# Editing a nanobody against a Rhodococcus NTF2 family protein

The target was a nuclear transport factor 2 family protein from Rhodococcus.

Target sequence: MHNNEQAVRALYNAWNVRDLTAWVDAFTPDATWTNVPSGENFTGPEGMEQNYTNWNVPFPDGQVIDITVLSGDDFAVAQFTSSGINKGPMPTANGTVPATNKALAVPFCDVHRLIDGRISATHRYWDNASVIDALGL

Starting nanobody, numbered sequentially along the chain: QVQLVESGGGLVQAGGSLRLSCAASGSTFDGIIMGWYRQAPGKQRELVATIRRNGDIEYADSVKGRFTISRDNAKNTVYLQMNSLKPEDTAVYYCRHEYFSPGNYPDYWGQGTQVTVSS

Predicted complex (target, then binder):
């Protein structure tokens, strides 16, 4: 098994079991994360925790399923379904929107760069229109 | 990062019409809610109309039947057709777009466009 594929699969397992420590530890100390559809950028351990939290609060039971990984010497690309029920609140600039209790099941693609088996950069892609439509927003 | 530009304001006599436009730049998404608010001198900013991405519309009672909101998602633009204008419609009109992605729910305001209705 290629070490980079194992590292990326372990990241998604950490999310699926809600192991925040393992999630943060998957990254290099100066790692970056970009959510491409939203333009959000995160850096370092605090950034990796914030990205985790931004998904966990609205989707406390959310799961990544049907994972396919392609990897090489310094990268891994993961395709998966991000699924869950919107059970948690969604903060907005005008206050908190109550949970919709609607289900999400949307394909995602993460492009990871790795250094010595740790993730140094991630670009995440999804169809945000599908998320909006699924949640009735 | 998102910038909203209003246009279409001006001076008009009572009973006249104006059409406001507001285009957004710098966003890769349509707003989930687009809308118009207004503020007359010495008053609080108040809702005029909103339109959701799914087409649902809300109007303030004071403008129902006279104003029509619409949106063009391909141009990321919201419009306000204002008919049968009254002096009490005189205000600065502000465009607002609300965006959604999981964990990031920003809203943006334009700088405003003056509408003046003379009696």
């Amino acid at each position: 098994m290629h070490n980079n594929e194992q590292a990326v699969r372990a990241l998604y397992n950490a999310w699926n079991v809600r192991d925040l420590t393992a999630w943060v530890d998957a990254f290099t100390p100066d790692a970056t994360w970009t959510n491409v559809p939203s333009g959000e950028n995160f850096t370092g351990p605090e950034g990796m925790e914030q990205n985790y939290t931004n998904w966990n609060v609205p989707f406390p039971d959310g799961q990544v399923i049907d994972i396919t990984v392609l990897s090489g010497d310094d990268f891994a690309v993961a395709q998966f379904t991000s699924s869950g029920i919107n059970k948690g609140p969604m903060p907005t600039a005008n206050g908190t929107v109550p949970a919709t209790n609607k289900a999400l099941a949307v394909p995602f693609c993460d492009v990871h760069r790795l250094i010595d088996g740790r993730i140094s950069a991630t670009h995440r892609y999804w169809d945000n229109a599908s998320v909006i439509d699924a949640l009735g927003l | 990062q998102v910038q909203l530009v209003e246009s279409g304001g001006g001076l008009v006599q009572a009973g006249g019409s104006l059409r406001l436009s507001c285009a957004a730049s710098g966003s890769t998404f349509d707003g989930i809610i687009m809308g118009w608010y207004r503020q007359a001198p010495g008053k609080q900013r108040e809702l005029v109309a909103t339109i959701r991405r799914n087409g649902d519309i809300e109007y303030a009672d004071s403008v129902k039947g006279r104003f029509t909101i619409s949106r063009d998602n391909a141009k990321n633009t919201v419009y306000l057709q204002m008919n049968s204008l009254k002096p009490e419609d005189t205000a600065v009109y502000y465009c607002r777009h609300e965006y959604f992605s999981p964990g990031n729910y920003p809203d943006y305001w334009g700088q405003g466009t003056q509408v003046t209705v003379s009696s």

All structures and binding effects described here were computed, not measured.

## The CDR loops around target Ile132 and Pro37

The I32T+R96T mutant was predicted to bind less tightly than the template, which was the starting design. Binder Ile32 had packed against target Ile132, and binder Arg96 had hydrogen-bonded to target Asn94. The mutant could not be placed reliably, but threonine may have been too short for either role.

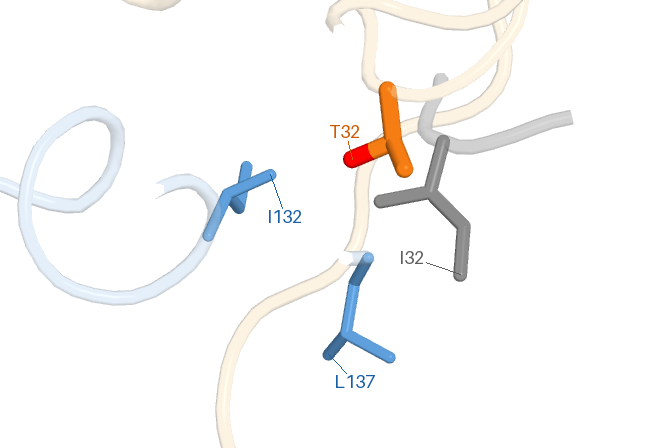
I32T beside target Ile132 and Leu137, with the old side chain gray, the new one orange and target residues blue. Only one of the repeated predictions is pictured each time, with dashes for its possible hydrogen bonds; the text goes by what most predictions agree on, which may be fewer bonds.

After T28A+R53W+P102R+G103L, predicted binding was far looser, with no dependable pose. Binder Thr28 had hydrogen-bonded to the target's Pro37 backbone, Arg53 had formed a salt bridge with target Asp133, and Pro102 had rested on target Trp55 and Val131. Losing polar bonds while putting charge against a hydrophobic patch plausibly added up.

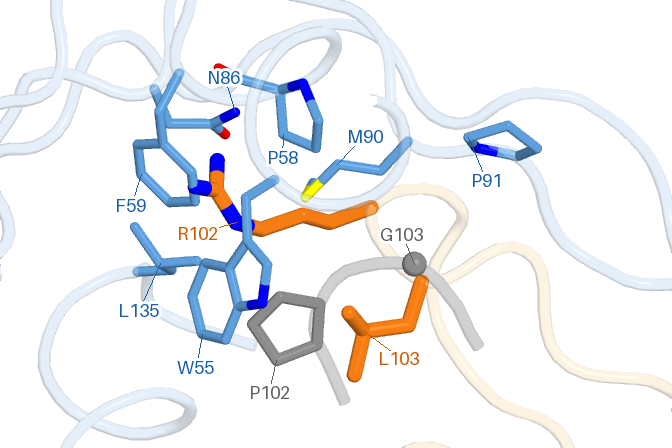
P102R and G103L overlaid on the earlier pose, near target Trp55, Pro58 and Met90.

With F29W+Y105M in place, predicted binding about matched the template's, which was retained. Binder Trp29 kept phenylalanine's packing on target Pro37 and Ser38, exchanging the Asn128 contact for a hydrogen bond to the Pro37 backbone. Binder Met105 lay on target Thr92 and Val97, where tyrosine had touched Met90 and Thr92. Elsewhere, binder Phe100 gained target Ile132 and Arg96 lost its hydrogen bond, so the changes may have cancelled.

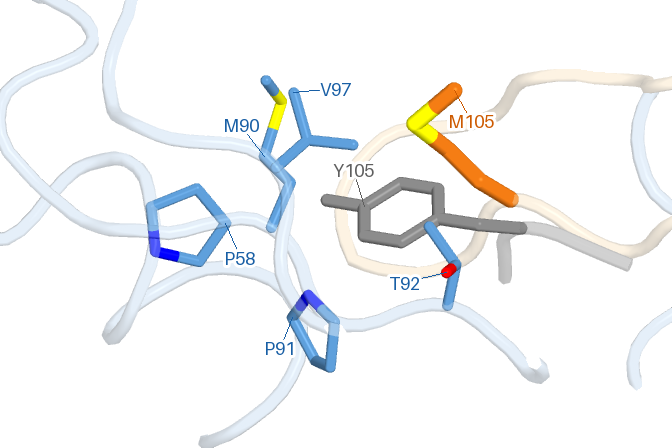
Y105M among target Met90, Thr92 and Val97.

G103W+Y105S was judged detrimental to predicted binding, and its placement was uncertain. Binder Gly103 had only grazed target Glu40 and Asn54. Tryptophan may have crowded that space, or serine may have been too small to replace tyrosine against target Met90 and Thr92.

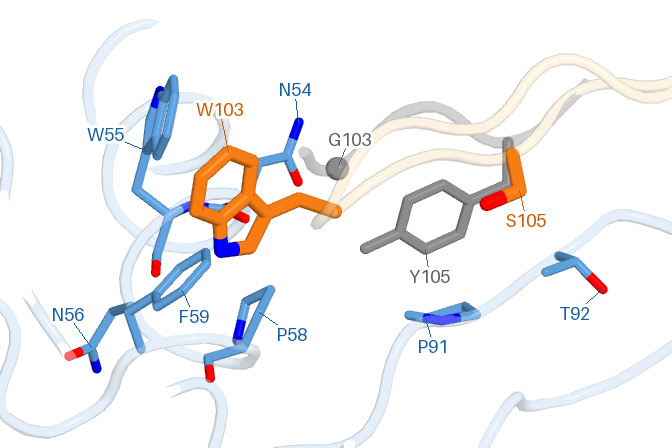
G103W and Y105S overlaid on the earlier pose, near target Trp55, Pro58 and Thr92.

The R53Y+P102S mutant was expected to bind about as tightly as the template, and was set aside. It adopted a different pose: binder Tyr53 left target Ile132 and Asp133 for Thr53 and Val57, while binder Ser102 hydrogen-bonded to the target's Asn41 backbone and Thr43. The tie therefore said little about tolerance at the original site.

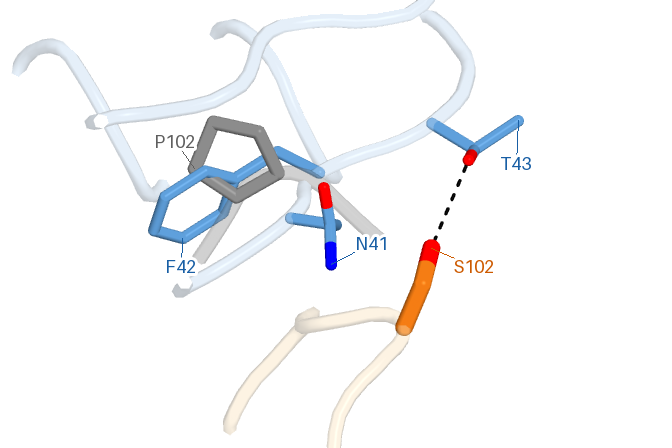
P102S near target Asn41, Phe42 and Thr43, with the old binder overlaid on the new pose.

After T28V+I32H+E98D, the binder was predicted to hold more loosely, and no clear pose emerged. Valine lacked the hydroxyl of binder Thr28, and histidine was a more polar neighbor for target Ile132. Binder Glu98 had merely brushed target Asn94. The effects could not be separated.

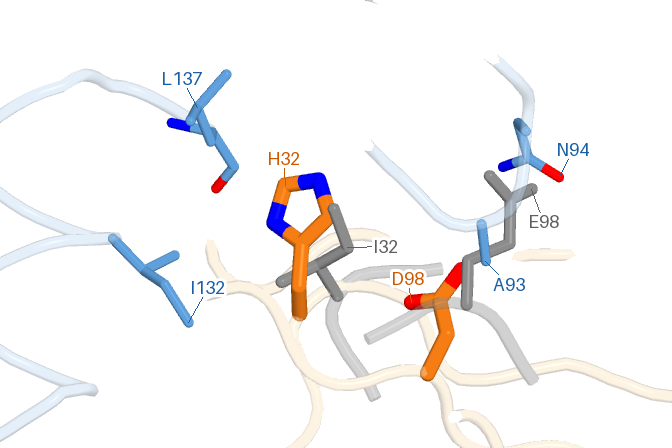
I32H and E98D with target Ala93, Asn94, Ile132 and Leu137.

With I32M+R96T in place, modelled binding was weaker than the template's, and the geometry was unresolved. Methionine kept binder position 32 hydrophobic, so either isoleucine's shape mattered against target Ile132 or the repeated R96T edit carried a cost.

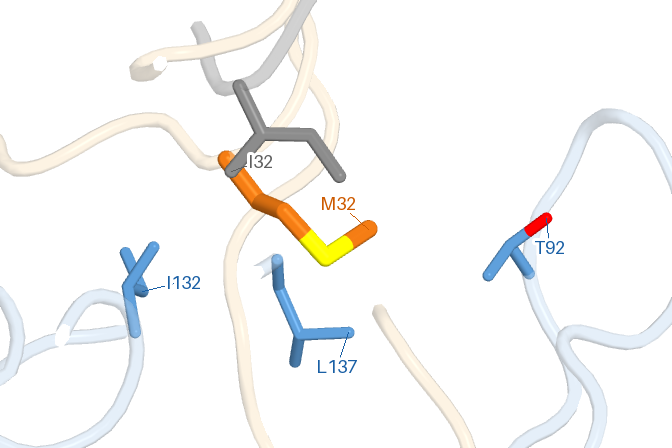
I32M with target Thr92, Ile132 and Leu137.

## CDR3 along target Met90 and Thr92

F100Y+Y105F proved unfavorable for predicted binding and gave no reliable pose. It added a hydroxyl to binder Phe100, which had nestled among target Met90, Leu135 and Leu137, and removed one from binder Tyr105.

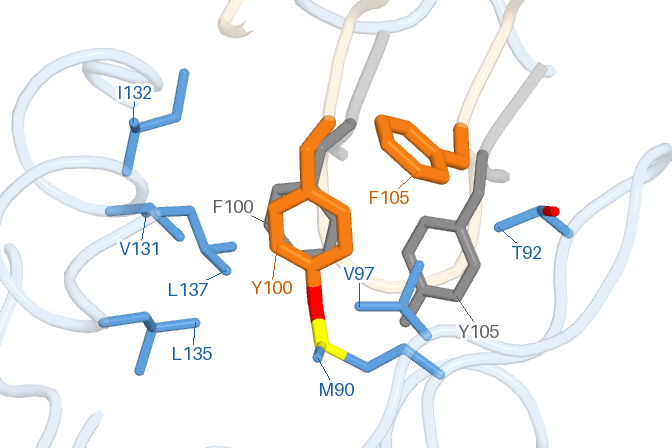
F100Y and Y105F among target Met90, Thr92, Leu135 and Leu137.

The Y105I mutant was predicted to bind less tightly than the template. Its pose was indeterminate, but the lone edit showed that hydrophobicity was not enough. Isoleucine, branched next to the backbone, perhaps fitted poorly where tyrosine had met target Met90 and Thr92.

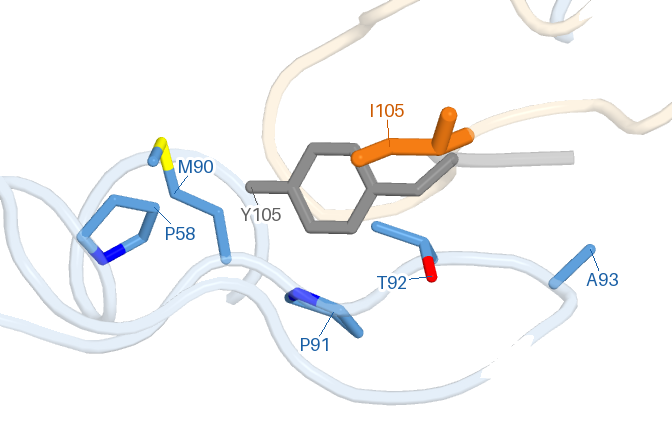
Y105I beside target Met90, Pro91 and Thr92.

After F100Y alone, expected binding was looser, again without a trustworthy pose. Binder Phe100 had combined hydrophobic packing with a backbone hydrogen bond to target Asn128. The added hydroxyl probably found neither room nor a polar partner, which could also explain the earlier double mutant.

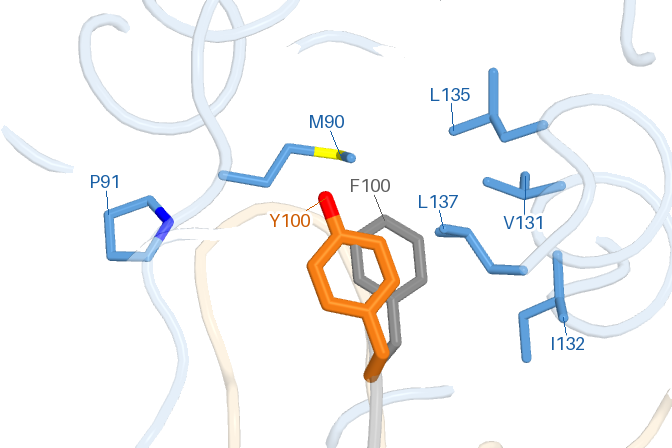
F100Y surrounded by target Met90, Ile132, Leu135 and Leu137.

With F29I+R53E+Y105V+D107H in place, predicted binding was far weaker and the placement doubtful. Binder Glu53 would have faced the like charge of target Asp133. The edits also removed two aromatic rings and binder Asp107, a hydrogen-bond partner of target Asn94, so no single cause stood out.

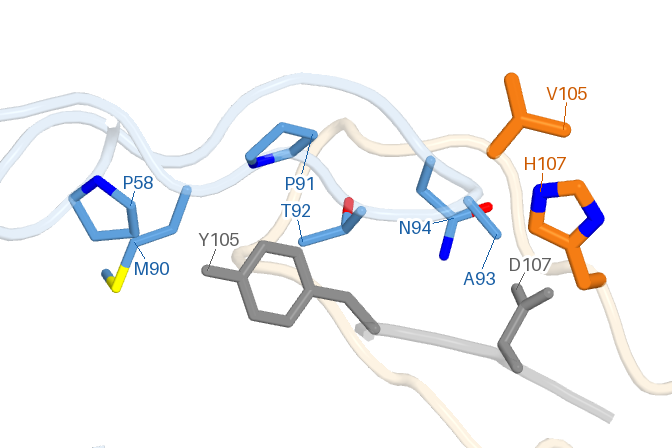
Y105V and D107H overlaid on the earlier pose, near target Thr92 and Asn94.

## The rim at target Pro37, Ser38 and Gly136

F29S was beneficial for predicted binding, and this mutant became the template. Binder Phe29 had packed on target Pro37, Ser38 and Asn128, whereas serine only skimmed Pro37 and Asn128. Binder Arg96 also lost its bond to target Asn94. These contacts did not explain the gain, though they suggested that both the ring and that bond were dispensable.

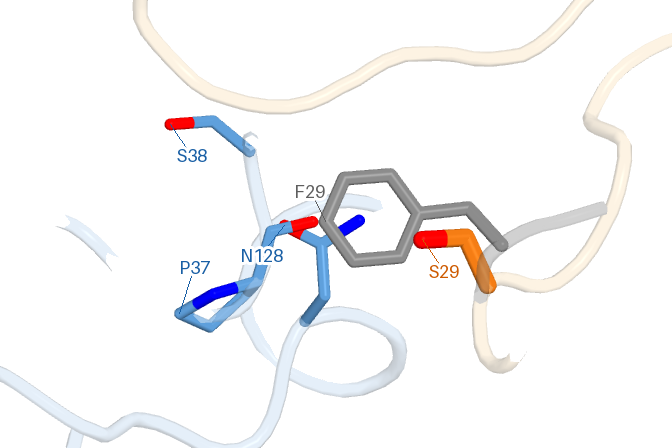
F29S beside target Pro37, Ser38 and Asn128.

The I32M+S101K+P102R mutant was predicted to bind far less tightly than the new template, and could not be positioned with confidence. Binder Ser101 had touched target Ser38, and Pro102 had packed on target Trp55, Trp126 and Val131. Long, charged side chains probably suited that largely hydrophobic surface poorly, although I32M may have contributed.

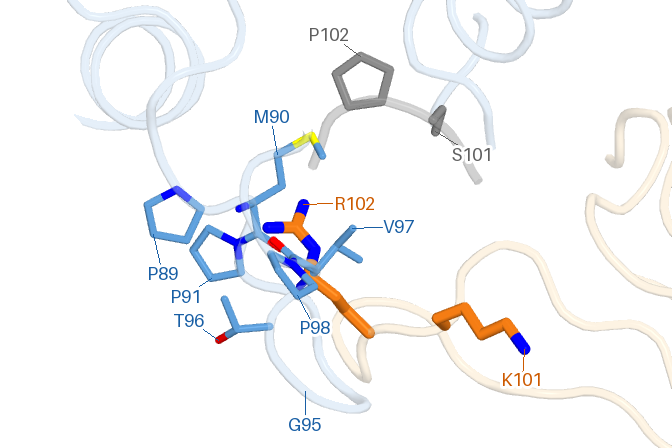
S101K and P102R overlaid on the earlier pose, near target Met90, Pro91 and Val97.

After I32N+G103K+Y105R+P106E, computed binding was far looser, with no settled pose. Polar or charged groups replaced binder Ile32, against target Ile132, and Tyr105, now against target Thr92 and Val97. Binder Gly103 and Pro106 had made only glancing contact. Lost hydrophobic packing or altered loop shape could have been responsible.

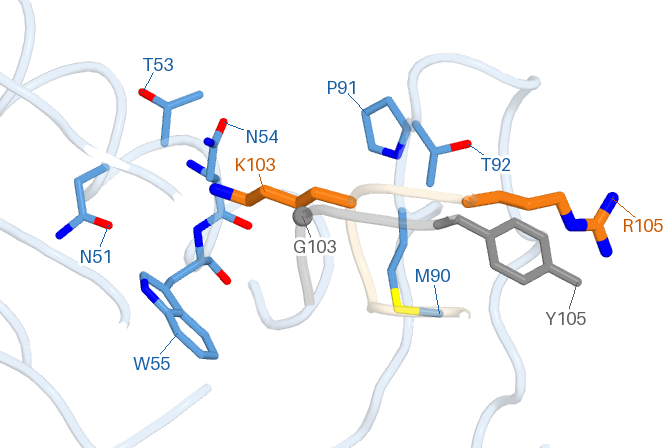
G103K and Y105R overlaid on the earlier pose, near target Trp55, Met90 and Thr92.

With N54K+I57L in place, predicted binding was stronger, and both edits entered the template. Neither original residue had touched the target consistently, and Leu57 still did not. The longer binder Lys54 reached the backbone of target Gly136 with a hydrogen bond, a plausible source of the gain, though it was never tried alone.

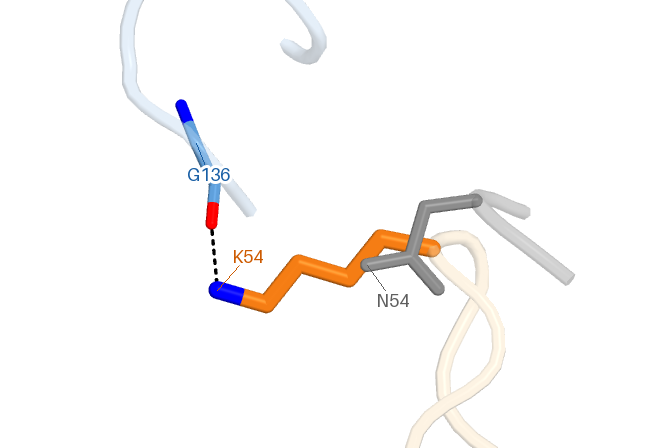
N54K beside target Gly136.

G31L+M34A+S101F+N104Q was favorable for predicted binding and was carried forward. Binder Phe101 extended serine's contact with target Ser38 to Pro37 and Asn128, covering the patch Phe29 had once occupied. Binder Gln104 hydrogen-bonded to target Ser38, whose backbone asparagine had bonded, and packed on Glu40. Binder positions 31 and 34 made no lasting contact before or after. The added packing probably helped, but no edit was isolated.

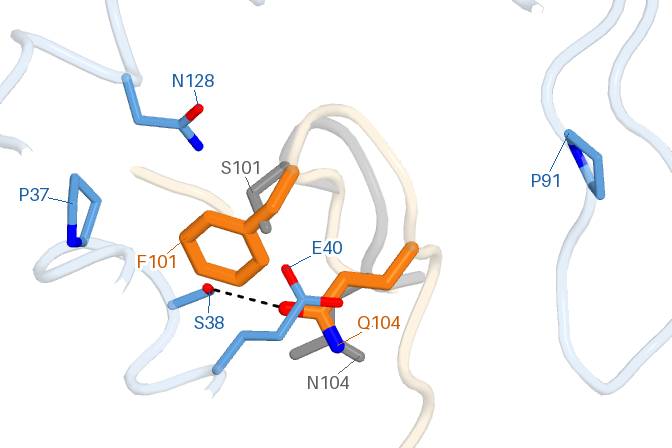
S101F and N104Q with target Pro37, Ser38, Glu40 and Asn128.

## CDR2 and CDR3 from target Asp133 to Trp55

The R53H+F101I+Y105F mutant was predicted to bind far less tightly than the template. Binder His53 kept target Ile132 but lost Leu137, and arginine's salt bridge to Asp133 became a hydrogen bond. Binder Ile101 retained only target Ser38, and Phe105 kept target Thr92 but lost Val97. The interface thus thinned at every edited site.

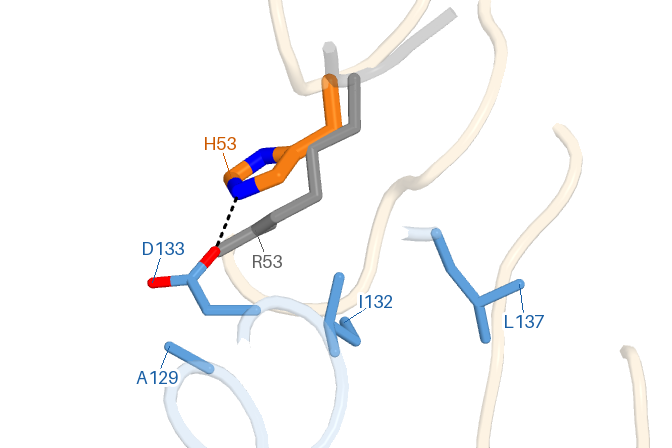
R53H with target Ala129, Ile132, Asp133 and Leu137.

After Y99F+G103F+Y105L, the binder was expected to hold more tightly, and the edits were kept. Binder Phe103 packed on target Asn54, Trp55, Pro58 and Met90, where glycine had offered almost nothing. Binder Leu105 gave up target Thr92, kept Val97 and made a backbone hydrogen bond to Asn94. Binder position 99 remained without steady contact. Phenylalanine apparently filled a hydrophobic hollow, but leucine, tryptophan and lysine at 103 had appeared only in other combinations, so its own share was uncertain.

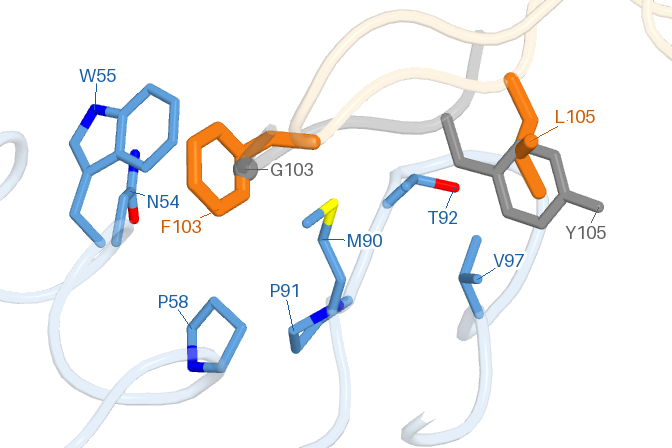
G103F and Y105L among target Trp55, Pro58, Met90 and Val97.

## The whole interface

The best design carried F29S+G31L+M34A+N54K+I57L+Y99F+S101F+G103F+N104Q+Y105L. It was predicted to bind far better than the start, with a confidently modelled interface.

Final sequence: QVQLVESGGGLVQAGGSLRLSCAASGSTSDLIIAGWYRQAPGKQRELVATIRRKGDLEYADSVKGRFTISRDNAKNTVYLQMNSLKPEDTAVYYCRHEFFFPFQLPDYWGQGTQVTVSS

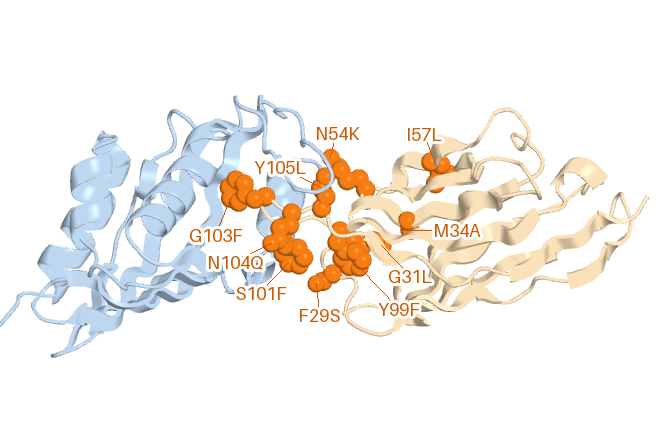
The final complex, with the target pale blue, the binder pale orange and side chains differing from the start as orange spheres.

The predictions favored a hydrophobic CDR3. Binder Phe100 sat among target Met90, Val97, Ile132, Leu135 and Leu137, flanked by Phe101 over target Pro37 and Ser38, Pro102 on target Trp55 and Trp126, and Phe103 against target Trp55, Pro58 and Met90. Leucine suited binder position 105 in this setting, and serine was preferred to phenylalanine at 29.

Around that core, the favored design kept Ile32 on target Ile132 and Leu137, Arg53 paired with target Asp133, Lys54 against target Gly136, and Asp30 hydrogen-bonded to target Asn128.

The clearest things to avoid were tyrosine at binder position 100 and isoleucine at 105, each unfavorable alone. Combined edits also argued, less directly, against charged residues at 101 to 103 or 105, replacing Ile32, and giving up the Arg53 salt bridge.